# Nanobody replacements at the surface of a Sphingomonas HIRAN domain

An alanine in a loop of the target, a HIRAN domain-containing protein from Sphingomonas, is where all three complementarity-determining regions (CDRs) of the starting nanobody meet. Around it lie hydrophobic side chains, accessible backbone and several charges.

Target sequence: MGCNDFSLPAVGEVYDNEDGTSRQDELRLLVPGDVLALVREPDNPHDRMAVAIFTARGVRVGYLRRDRAVWVGSKIDRGYPINVIVERVKGAHLQGAKLGLVMRVNMDGEEPELDEQPVRRAAA

Starting nanobody: QVQLVESGGGLVQPGRSLRLSCAASGYIFRRAIRAWYRQAPGKQRELVASIVYNGKAYYADSVKGRFTISRDNGKNTVYLQMNSLKPEDTAVYYCNVISSPYWGQGTQVTVSS

Predicted structure:
Amino acid sequence: MGCNDFSLPAVGEVYDNEDGTSRQDELRLLVPGDVLALVREPDNPHDRMAVAIFTARGVRVGYLRRDRAVWVGSKIDRGYPINVIVERVKGAHLQGAKLGLVMRVNMDGEEPELDEQPVRRAAA
Amino acid sequence: QVQLVESGGGLVQPGRSLRLSCAASGYIFRRAIRAWYRQAPGKQRELVASIVYNGKAYYADSVKGRFTISRDNGKNTVYLQMNSLKPEDTAVYYCNVISSPYWGQGTQVTVSS
């Protein structure tokens, strides 16, 4: 049966970080399977429920959407063993496109699995 | 309750080496991204190196080729081998997991003639 893994898109990837690092430049370095960290930002002036997404290089690349941030943030606070990896970087094949991040998430301490099946959505 | 304890700092001449250790007491989630940071006087804390559970490591440009992060999975210990030290490496060095806002005391590294 299906595992407890799920896909989760990021938001805010188009903005730069306050320390001058570029979220877009960092996204260009990511490949599927790269490990990510979710970090609560309770002092975020725009949203105390914010959950940021960091790479292993320590660069913020975005946030969880607000509705997801609330319940994922609760799981973080309760000590759930959350594993996050890069599923894919949207727009990576398009020159000049703004890049987006899709993560693969498991909250039960298991390694998230990437779907290696062929993409079947040519009929769009 | 998990505590991270940094050790191995000291005063050394330029060109010398130091090895920092980060020992954990208690449980650290095996897949946590372990990292070394440093903070020089008057500067912001910066990430120096990180390592993920599968052994892949990442480095700041200023230390690449001179510093090596490594991990002993069986002992929850992370190391930072610092070779060819320069005066600009002078800082308090901290270890942490990337998702944690809690910081230890750090270990002072001073590189001076």
């Amino acid at each position: 049966m299906g595992c407890n893994d799920f896909s989760l898109p990021a938001v805010g990837e188009v903005y730069d970080n306050e320390d001058g690092t570029s979220r877009q430049d960092e996204l260009r370095l990511l490949v599927p399977g790269d490990v990510l960290a979710l970090v609560r930002e309770p002092d975020n002036p725009h949203d105390r429920m914010a959950v940021a997404i960091f790479t292993a290089r320590g660069v913020r690349v975005g946030y969880l959407r607000r509705d997801r941030a609330v319940w994922v943030g609760s799981k973080i606070d309760r000590g759930y063993p959350i594993n996050v990896i890069v599923e894919r970087v949207k727009g990576a094949h398009l020159q000049g496109a703004k890049l987006g991040l899709v993560m693969r998430v498991n909250m039960d301490g298991e390694e998230p699995e990437l779907d290696e099946q062929p993409v079947r959505r040519a009929a769009a | 309750q998990v505590q991270l304890v940094e050790s191995g700092g000291g005063l050394v001449q330029p060109g010398r080496s130091l090895r920092l250790s980060c020992a954990a007491s208690g449980y650290i989630f095996r897949r946590a991204i372990r990292a070394w940071y440093r903070q020089a006087p008057g500067k912001q804390r910066e990430l120096v190196a990180s390592i993920v559970y599968n052994g892949k490591a990442y480095y700041a440009d200023s230390v690449k080729g001179r510093f090596t992060i490594s991990r002993d999975n069986g002992k929850n210990t992370v190391y930072l081998q610092m070779n060819s030290l320069k005066p600009e490496d002078t800082a308090v060095y901290y270890c942490n997991v990337i998702s944690s806002p809690y910081w230890g005391q750090g270990t002072q590294v001073t590189v001076s003639s």

Numbering is sequential along each chain and follows no antibody scheme. The structures are predicted, and each outcome comes from comparing computed interfaces, with nothing measured.

That alanine, target A56, touches binder I33, Y58 and I98, and its backbone hydrogen-bonds to binder S50. Binder I33, V52 and Y53 gather around target V35, while binder R31 and Y53 make polar contacts with target E111. This design is the first lead.

## K56R

Binder K56, in CDR2, only grazes target D34. The arginine mutant ranks lower. Its pose shifts, binder F29 leaves target P81, and the new side chain lies near target R57, where like charges probably repel.

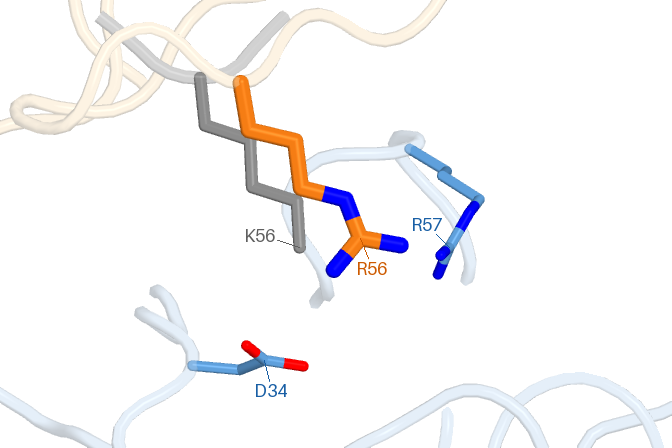
K56R beside target D34 and R57, with the old side chain gray, the new one orange and target residues blue. Here and below, any dashes link polar atoms that lie close in one sampled model; the description keeps to bonds found in a majority of the models.

## Y58F

In CDR2, binder Y58 rests against target A56 and R57. Predicted binding is weaker with phenylalanine. The ring keeps target A56 but loses R57, so the hydroxyl may help hold that contact in this design.

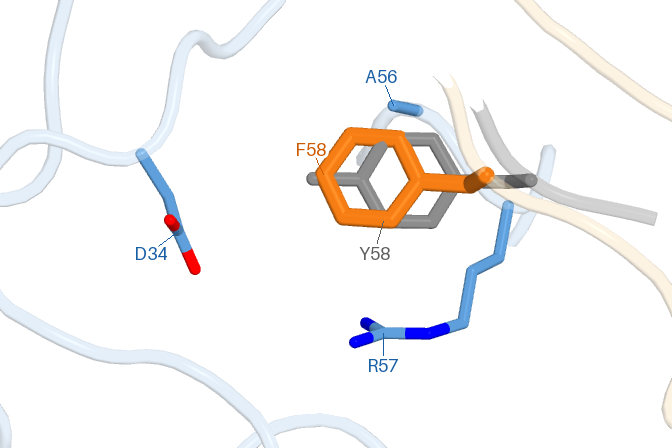
Y58F with target D34, A56 and R57.

## I98Y

Binder I98 in CDR3 makes hydrophobic contact with target F54 and A56. By the model, the tyrosine mutant is less likely to bind. It trades both partners for target A37, suggesting that a long, polar-tipped ring cannot settle where isoleucine does.

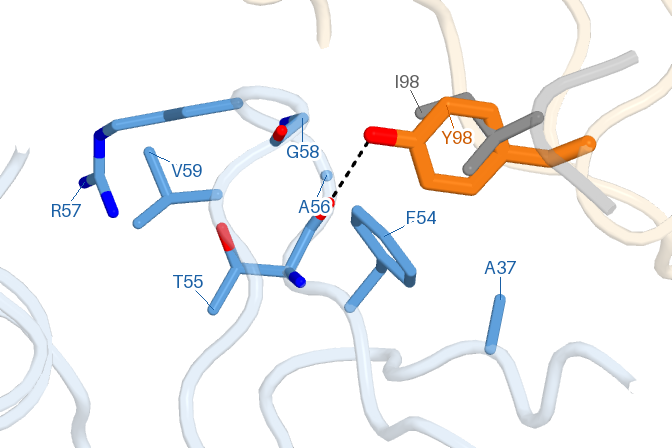
I98Y with target A37 and the stretch from F54 to V59.

## V52F+Y53W+I98F

Binder V52 and Y53 in CDR2 both touch target V35, and the tyrosine hydrogen-bonds to target E111. Binder I98 lies against target F54 and A56. Enlarging all three gives a mutant that ranks lower.

In a shifted pose, F52 meets target V35 and A37, W53 meets target P81 without the old hydrogen bond, and F98 meets target F54 and G58. Binder I33 loses target A56, although binder S99 gains a hydrogen bond to target E41. The added bulk may displace the nanobody, but no single replacement can be blamed.

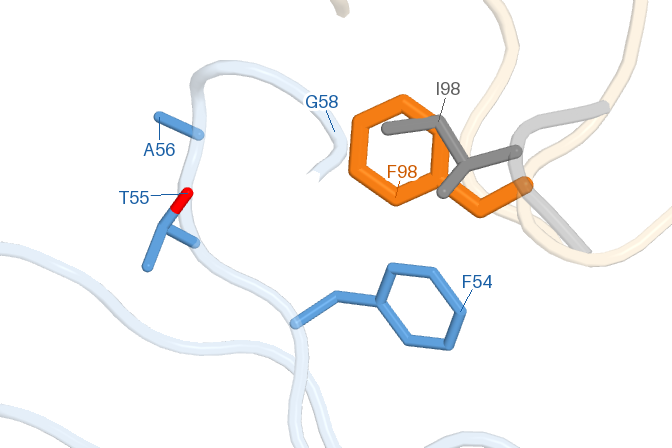
I98F near target F54, A56 and G58, with the old binder laid onto the new pose.

## V52W

Here binder V52, which leans on target V35, changes alone. Predicted binding is far weaker, and the model cannot place the nanobody with confidence. An indole is probably too large for the space valine fills.

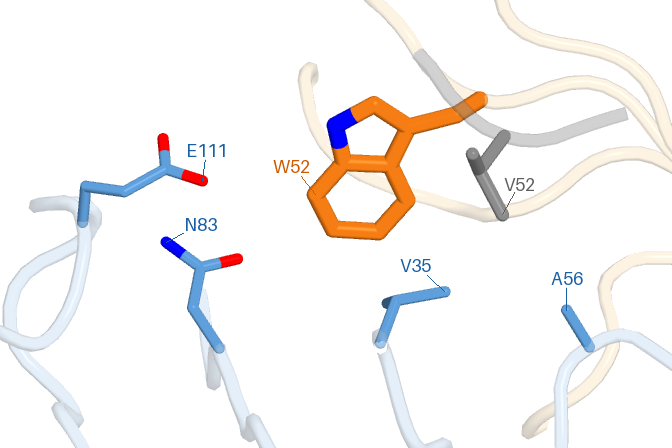
V52W with target V35, A56, N83 and E111.

## I33L

Binder I33 in CDR1 bridges target V35 and A56. Leucine ranks far lower. No reliable pose emerges to explain why, but since the two residues are isomers, the position of the branch may matter.

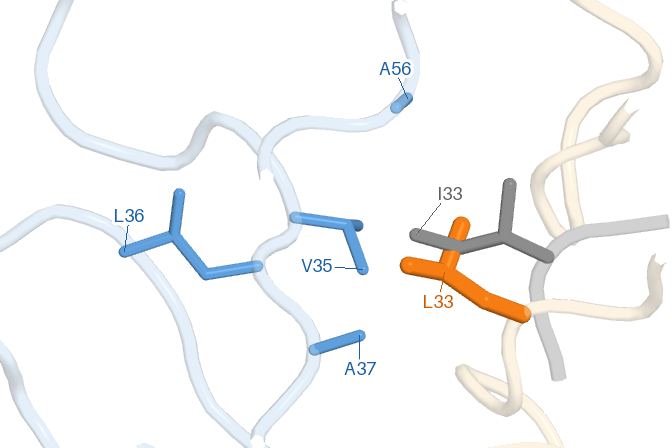
I33L with target V35, L36, A37 and A56.

## S99G

Binder S99 in CDR3 lightly brushes target L38 and V39. With glycine, the nanobody is more likely to bind, by the model, and this mutant becomes the current lead.

G99 itself only skims target V39 and F54. Elsewhere, binder Y102 gains a hydrogen bond to target D43, and binder F29 moves from target P81 to I76 and G79. Glycine's backbone freedom may let CDR3 seat differently.

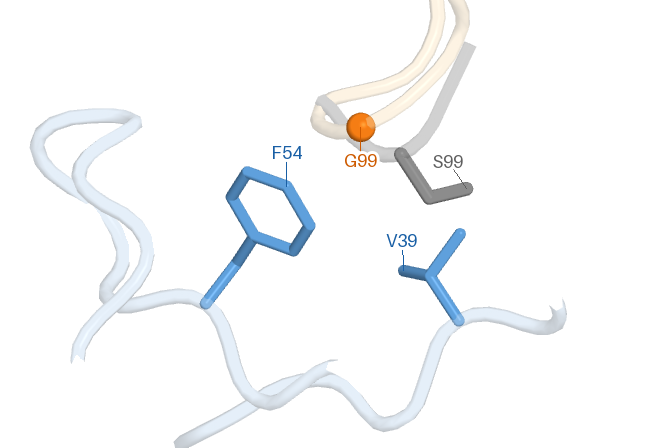
S99G near target V39 and F54, with the old binder laid onto the new pose.

## F29N

In the current lead, binder F29 of CDR1 lies against target I76 and G79. Asparagine ranks higher and is carried forward with G99. It makes only marginal contact with target Y80, so the contacts do not explain the gain. Perhaps CDR1 fits more easily without the ring.

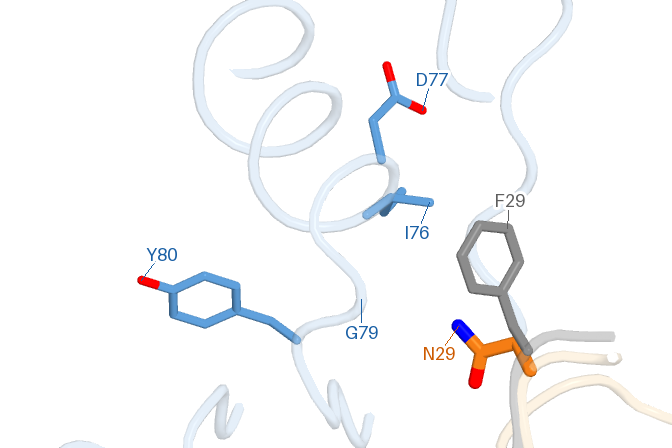
F29N with target I76, D77, G79 and Y80.

## R30I+R31A+Y58F

In CDR1, binder R30 has no stable partner, while R31 lies against target N83 and hydrogen-bonds to it and to the backbone of target G109. Binder Y58 now touches only target A56. Predicted binding is stronger with the three replacements, and all join the current lead.

I30 grazes target P81, A31 nestles against target P81 and I82, and F58 keeps target A56. Binder N29 gains a hydrogen bond to the backbone of target Y80. A shorter residue 31 may let CDR1 approach more closely, but individual contributions are unresolved. Y58F, unfavorable alone earlier, may simply be tolerated here.

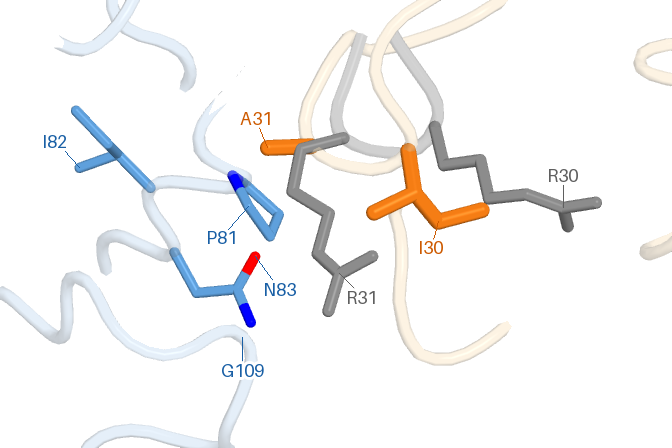
R30I and R31A with target P81, I82, N83 and G109.

## A31R+V52T+F58Y

Binder A31 touches target P81 and I82, binder V52 touches target V35, and binder F58 touches target A56. Two reversions combined with a threonine rank lower than the current lead.

R31 recovers its hydrogen bonds to target N83 and G109, T52 stays on target V35, and Y58 moves to target R57. Binder N29 loses its bond to target Y80. That loss, or a hydroxyl beside hydrophobic target V35, could outweigh the restored bonds, though the effects cannot be separated.

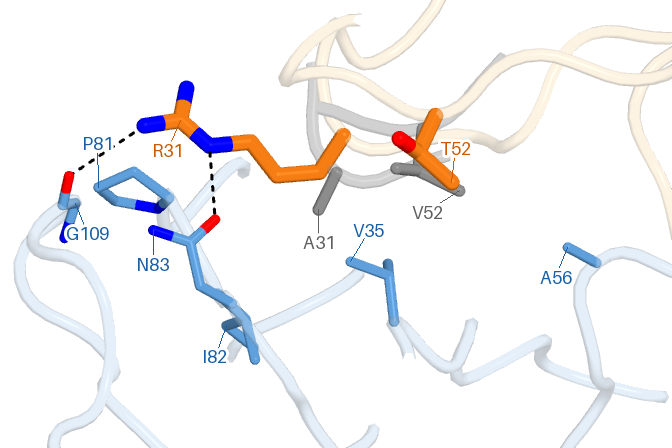
A31R and V52T with target V35, A56, P81, I82, N83 and G109.

## I98V

Binder I98 now covers target F54, A56 and G58. Valine leaves predicted binding about the same, and the current lead keeps isoleucine. V98 retains target F54 and G58 but not A56, and binder framework residue L47 loses target R57. Those lost contacts seem dispensable here.

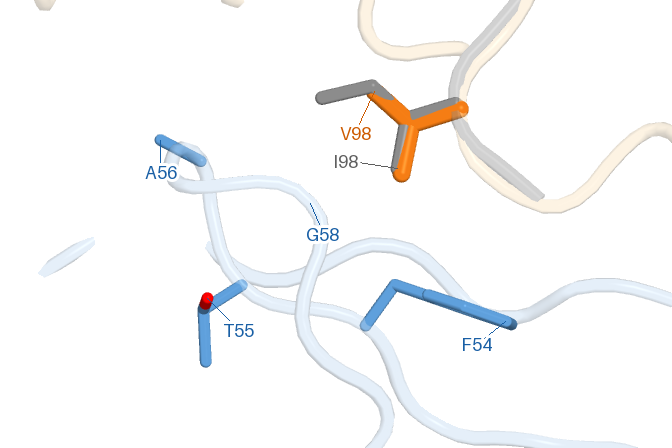
I98V with target F54, T55, A56 and G58.

## S50N

Binder S50 in CDR2 hydrogen-bonds to the backbone of target A56. The model finds the asparagine mutant far less likely to bind. The hydrogen bond survives and binder I30 gains target P81, but binder I98 loses target A56. The longer side chain may disturb the spacing around this loop, although the contacts hardly account for so large a drop.

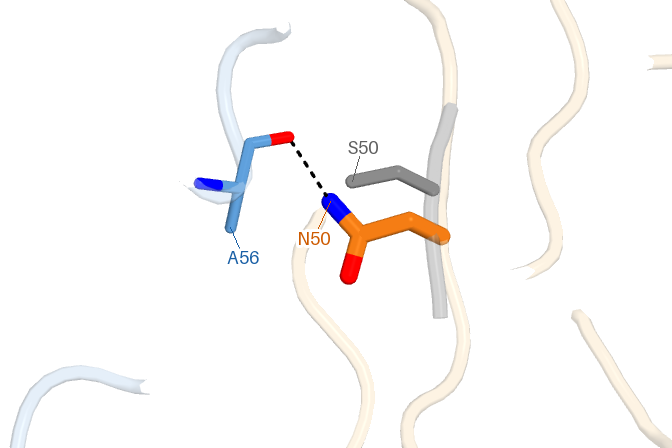
S50N beside target A56.

## N54Y

Binder N54 in CDR2 sits just within reach of target V35 and E111. Tyrosine makes predicted binding much weaker. The ring meets target N83, E110 and E111, but binder Y53 moves to target G109, giving up target V35 and its hydrogen bond to target E111. Binder I33 also loses target A56. The new ring probably competes with its neighbor for the same surface.

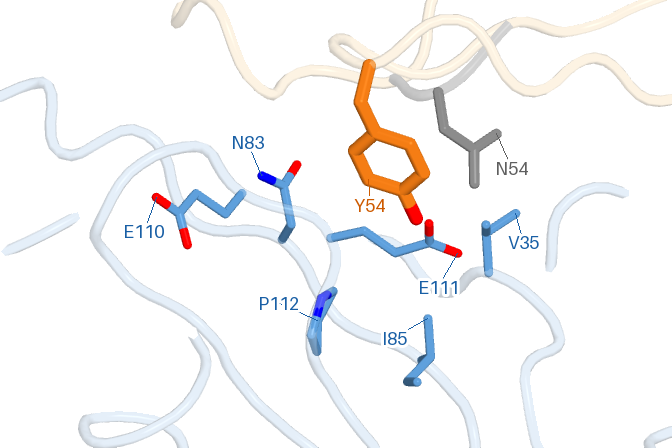
N54Y with target V35, N83, I85, E110, E111 and P112.

## A31I

The methyl of binder A31 sits against target P81 and I82. The isoleucine mutant ranks far lower. It keeps target I82 but exchanges P81 for N83, which suggests that a larger side chain spoils the close fit of CDR1, even when hydrophobic.

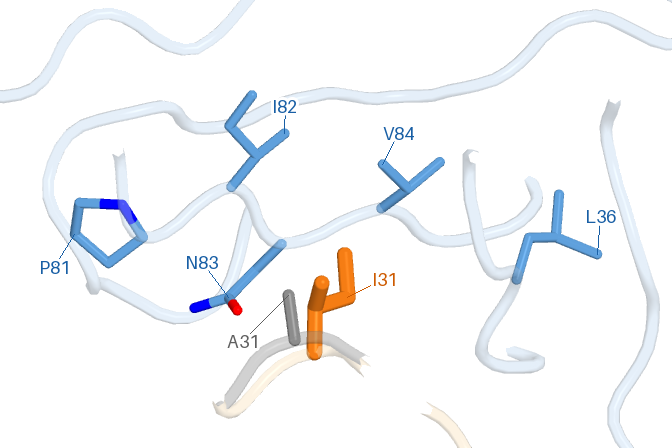
A31I with target L36, P81, I82, N83 and V84.

## F58G

Binder F58 lays its ring on target A56. With glycine, binding is far less likely by the model, which finds no dependable pose. Losing the ring presumably uncovers the target loop, and glycine may also loosen the binder's backbone.

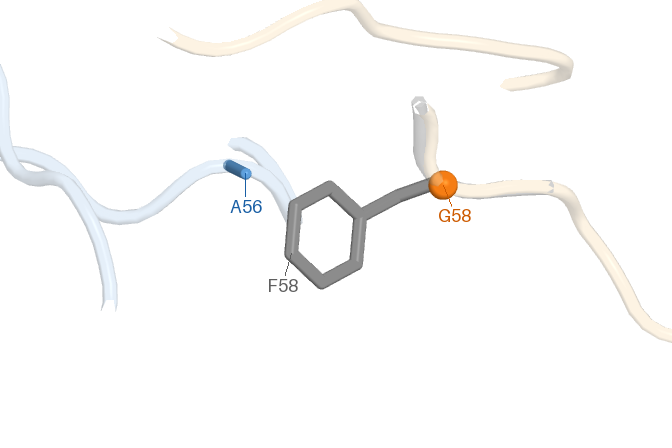
F58G beside target A56, with the mutant laid onto the earlier design's pose.

## I98L

Binder I98 spans target F54, A56 and G58. Predicted binding is far weaker with leucine. The same target residues remain in contact, so local contacts do not explain it, but binder Y53 loses its hydrogen bond to target E111. Since valine is tolerated and leucine and tyrosine are not, branching at the beta carbon may help position the nanobody.

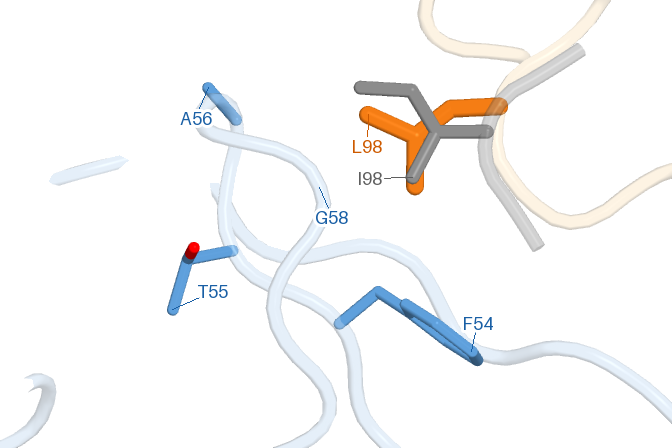
I98L with target F54, T55, A56 and G58.

## F29N+R30I+R31A+Y58F+S99G

The best design carries these five replacements. It ranks far higher than the start, and its predicted interface is confident.

Final nanobody: QVQLVESGGGLVQPGRSLRLSCAASGYINIAAIRAWYRQAPGKQRELVASIVYNGKAFYADSVKGRFTISRDNGKNTVYLQMNSLKPEDTAVYYCNVIGSPYWGQGTQVTVSS

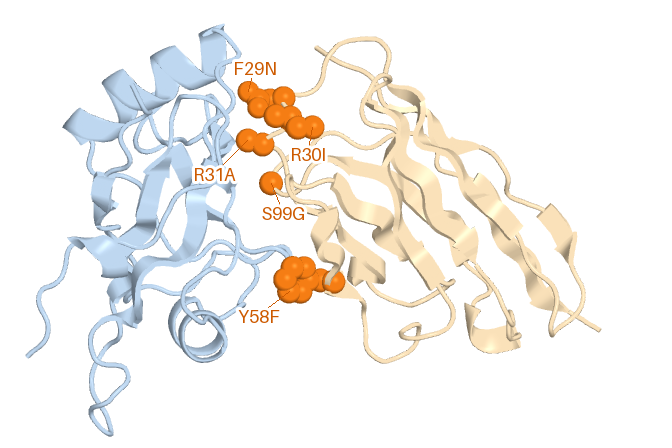
The final complex, with the target pale blue, the binder pale orange and side chains that differ from the start as orange spheres.

## What this target wants from a binder

The predictions favor a close fit around target A56. On the binder, that means isoleucine at 33, serine at 50 for the backbone hydrogen bond, an aromatic ring at 58, and beta-branched isoleucine or valine at 98. Against target V35 they favor compact binder V52, with binder Y53 free to hydrogen-bond to target E111.

Along target Y80 to I82, the favored arrangement has binder N29 bonding to backbone and a small binder A31, though alanine's gain comes only as part of a combination. Glycine is preferred to serine at binder position 99.

The predictions disfavor bulk at binder positions 31, 52 and 54, asparagine at 50, leucine at 33 or 98, tyrosine at 98, and an arginine at 56 that approaches target R57. Across this site, modelled binding seems to depend more on side-chain shape than on added contacts.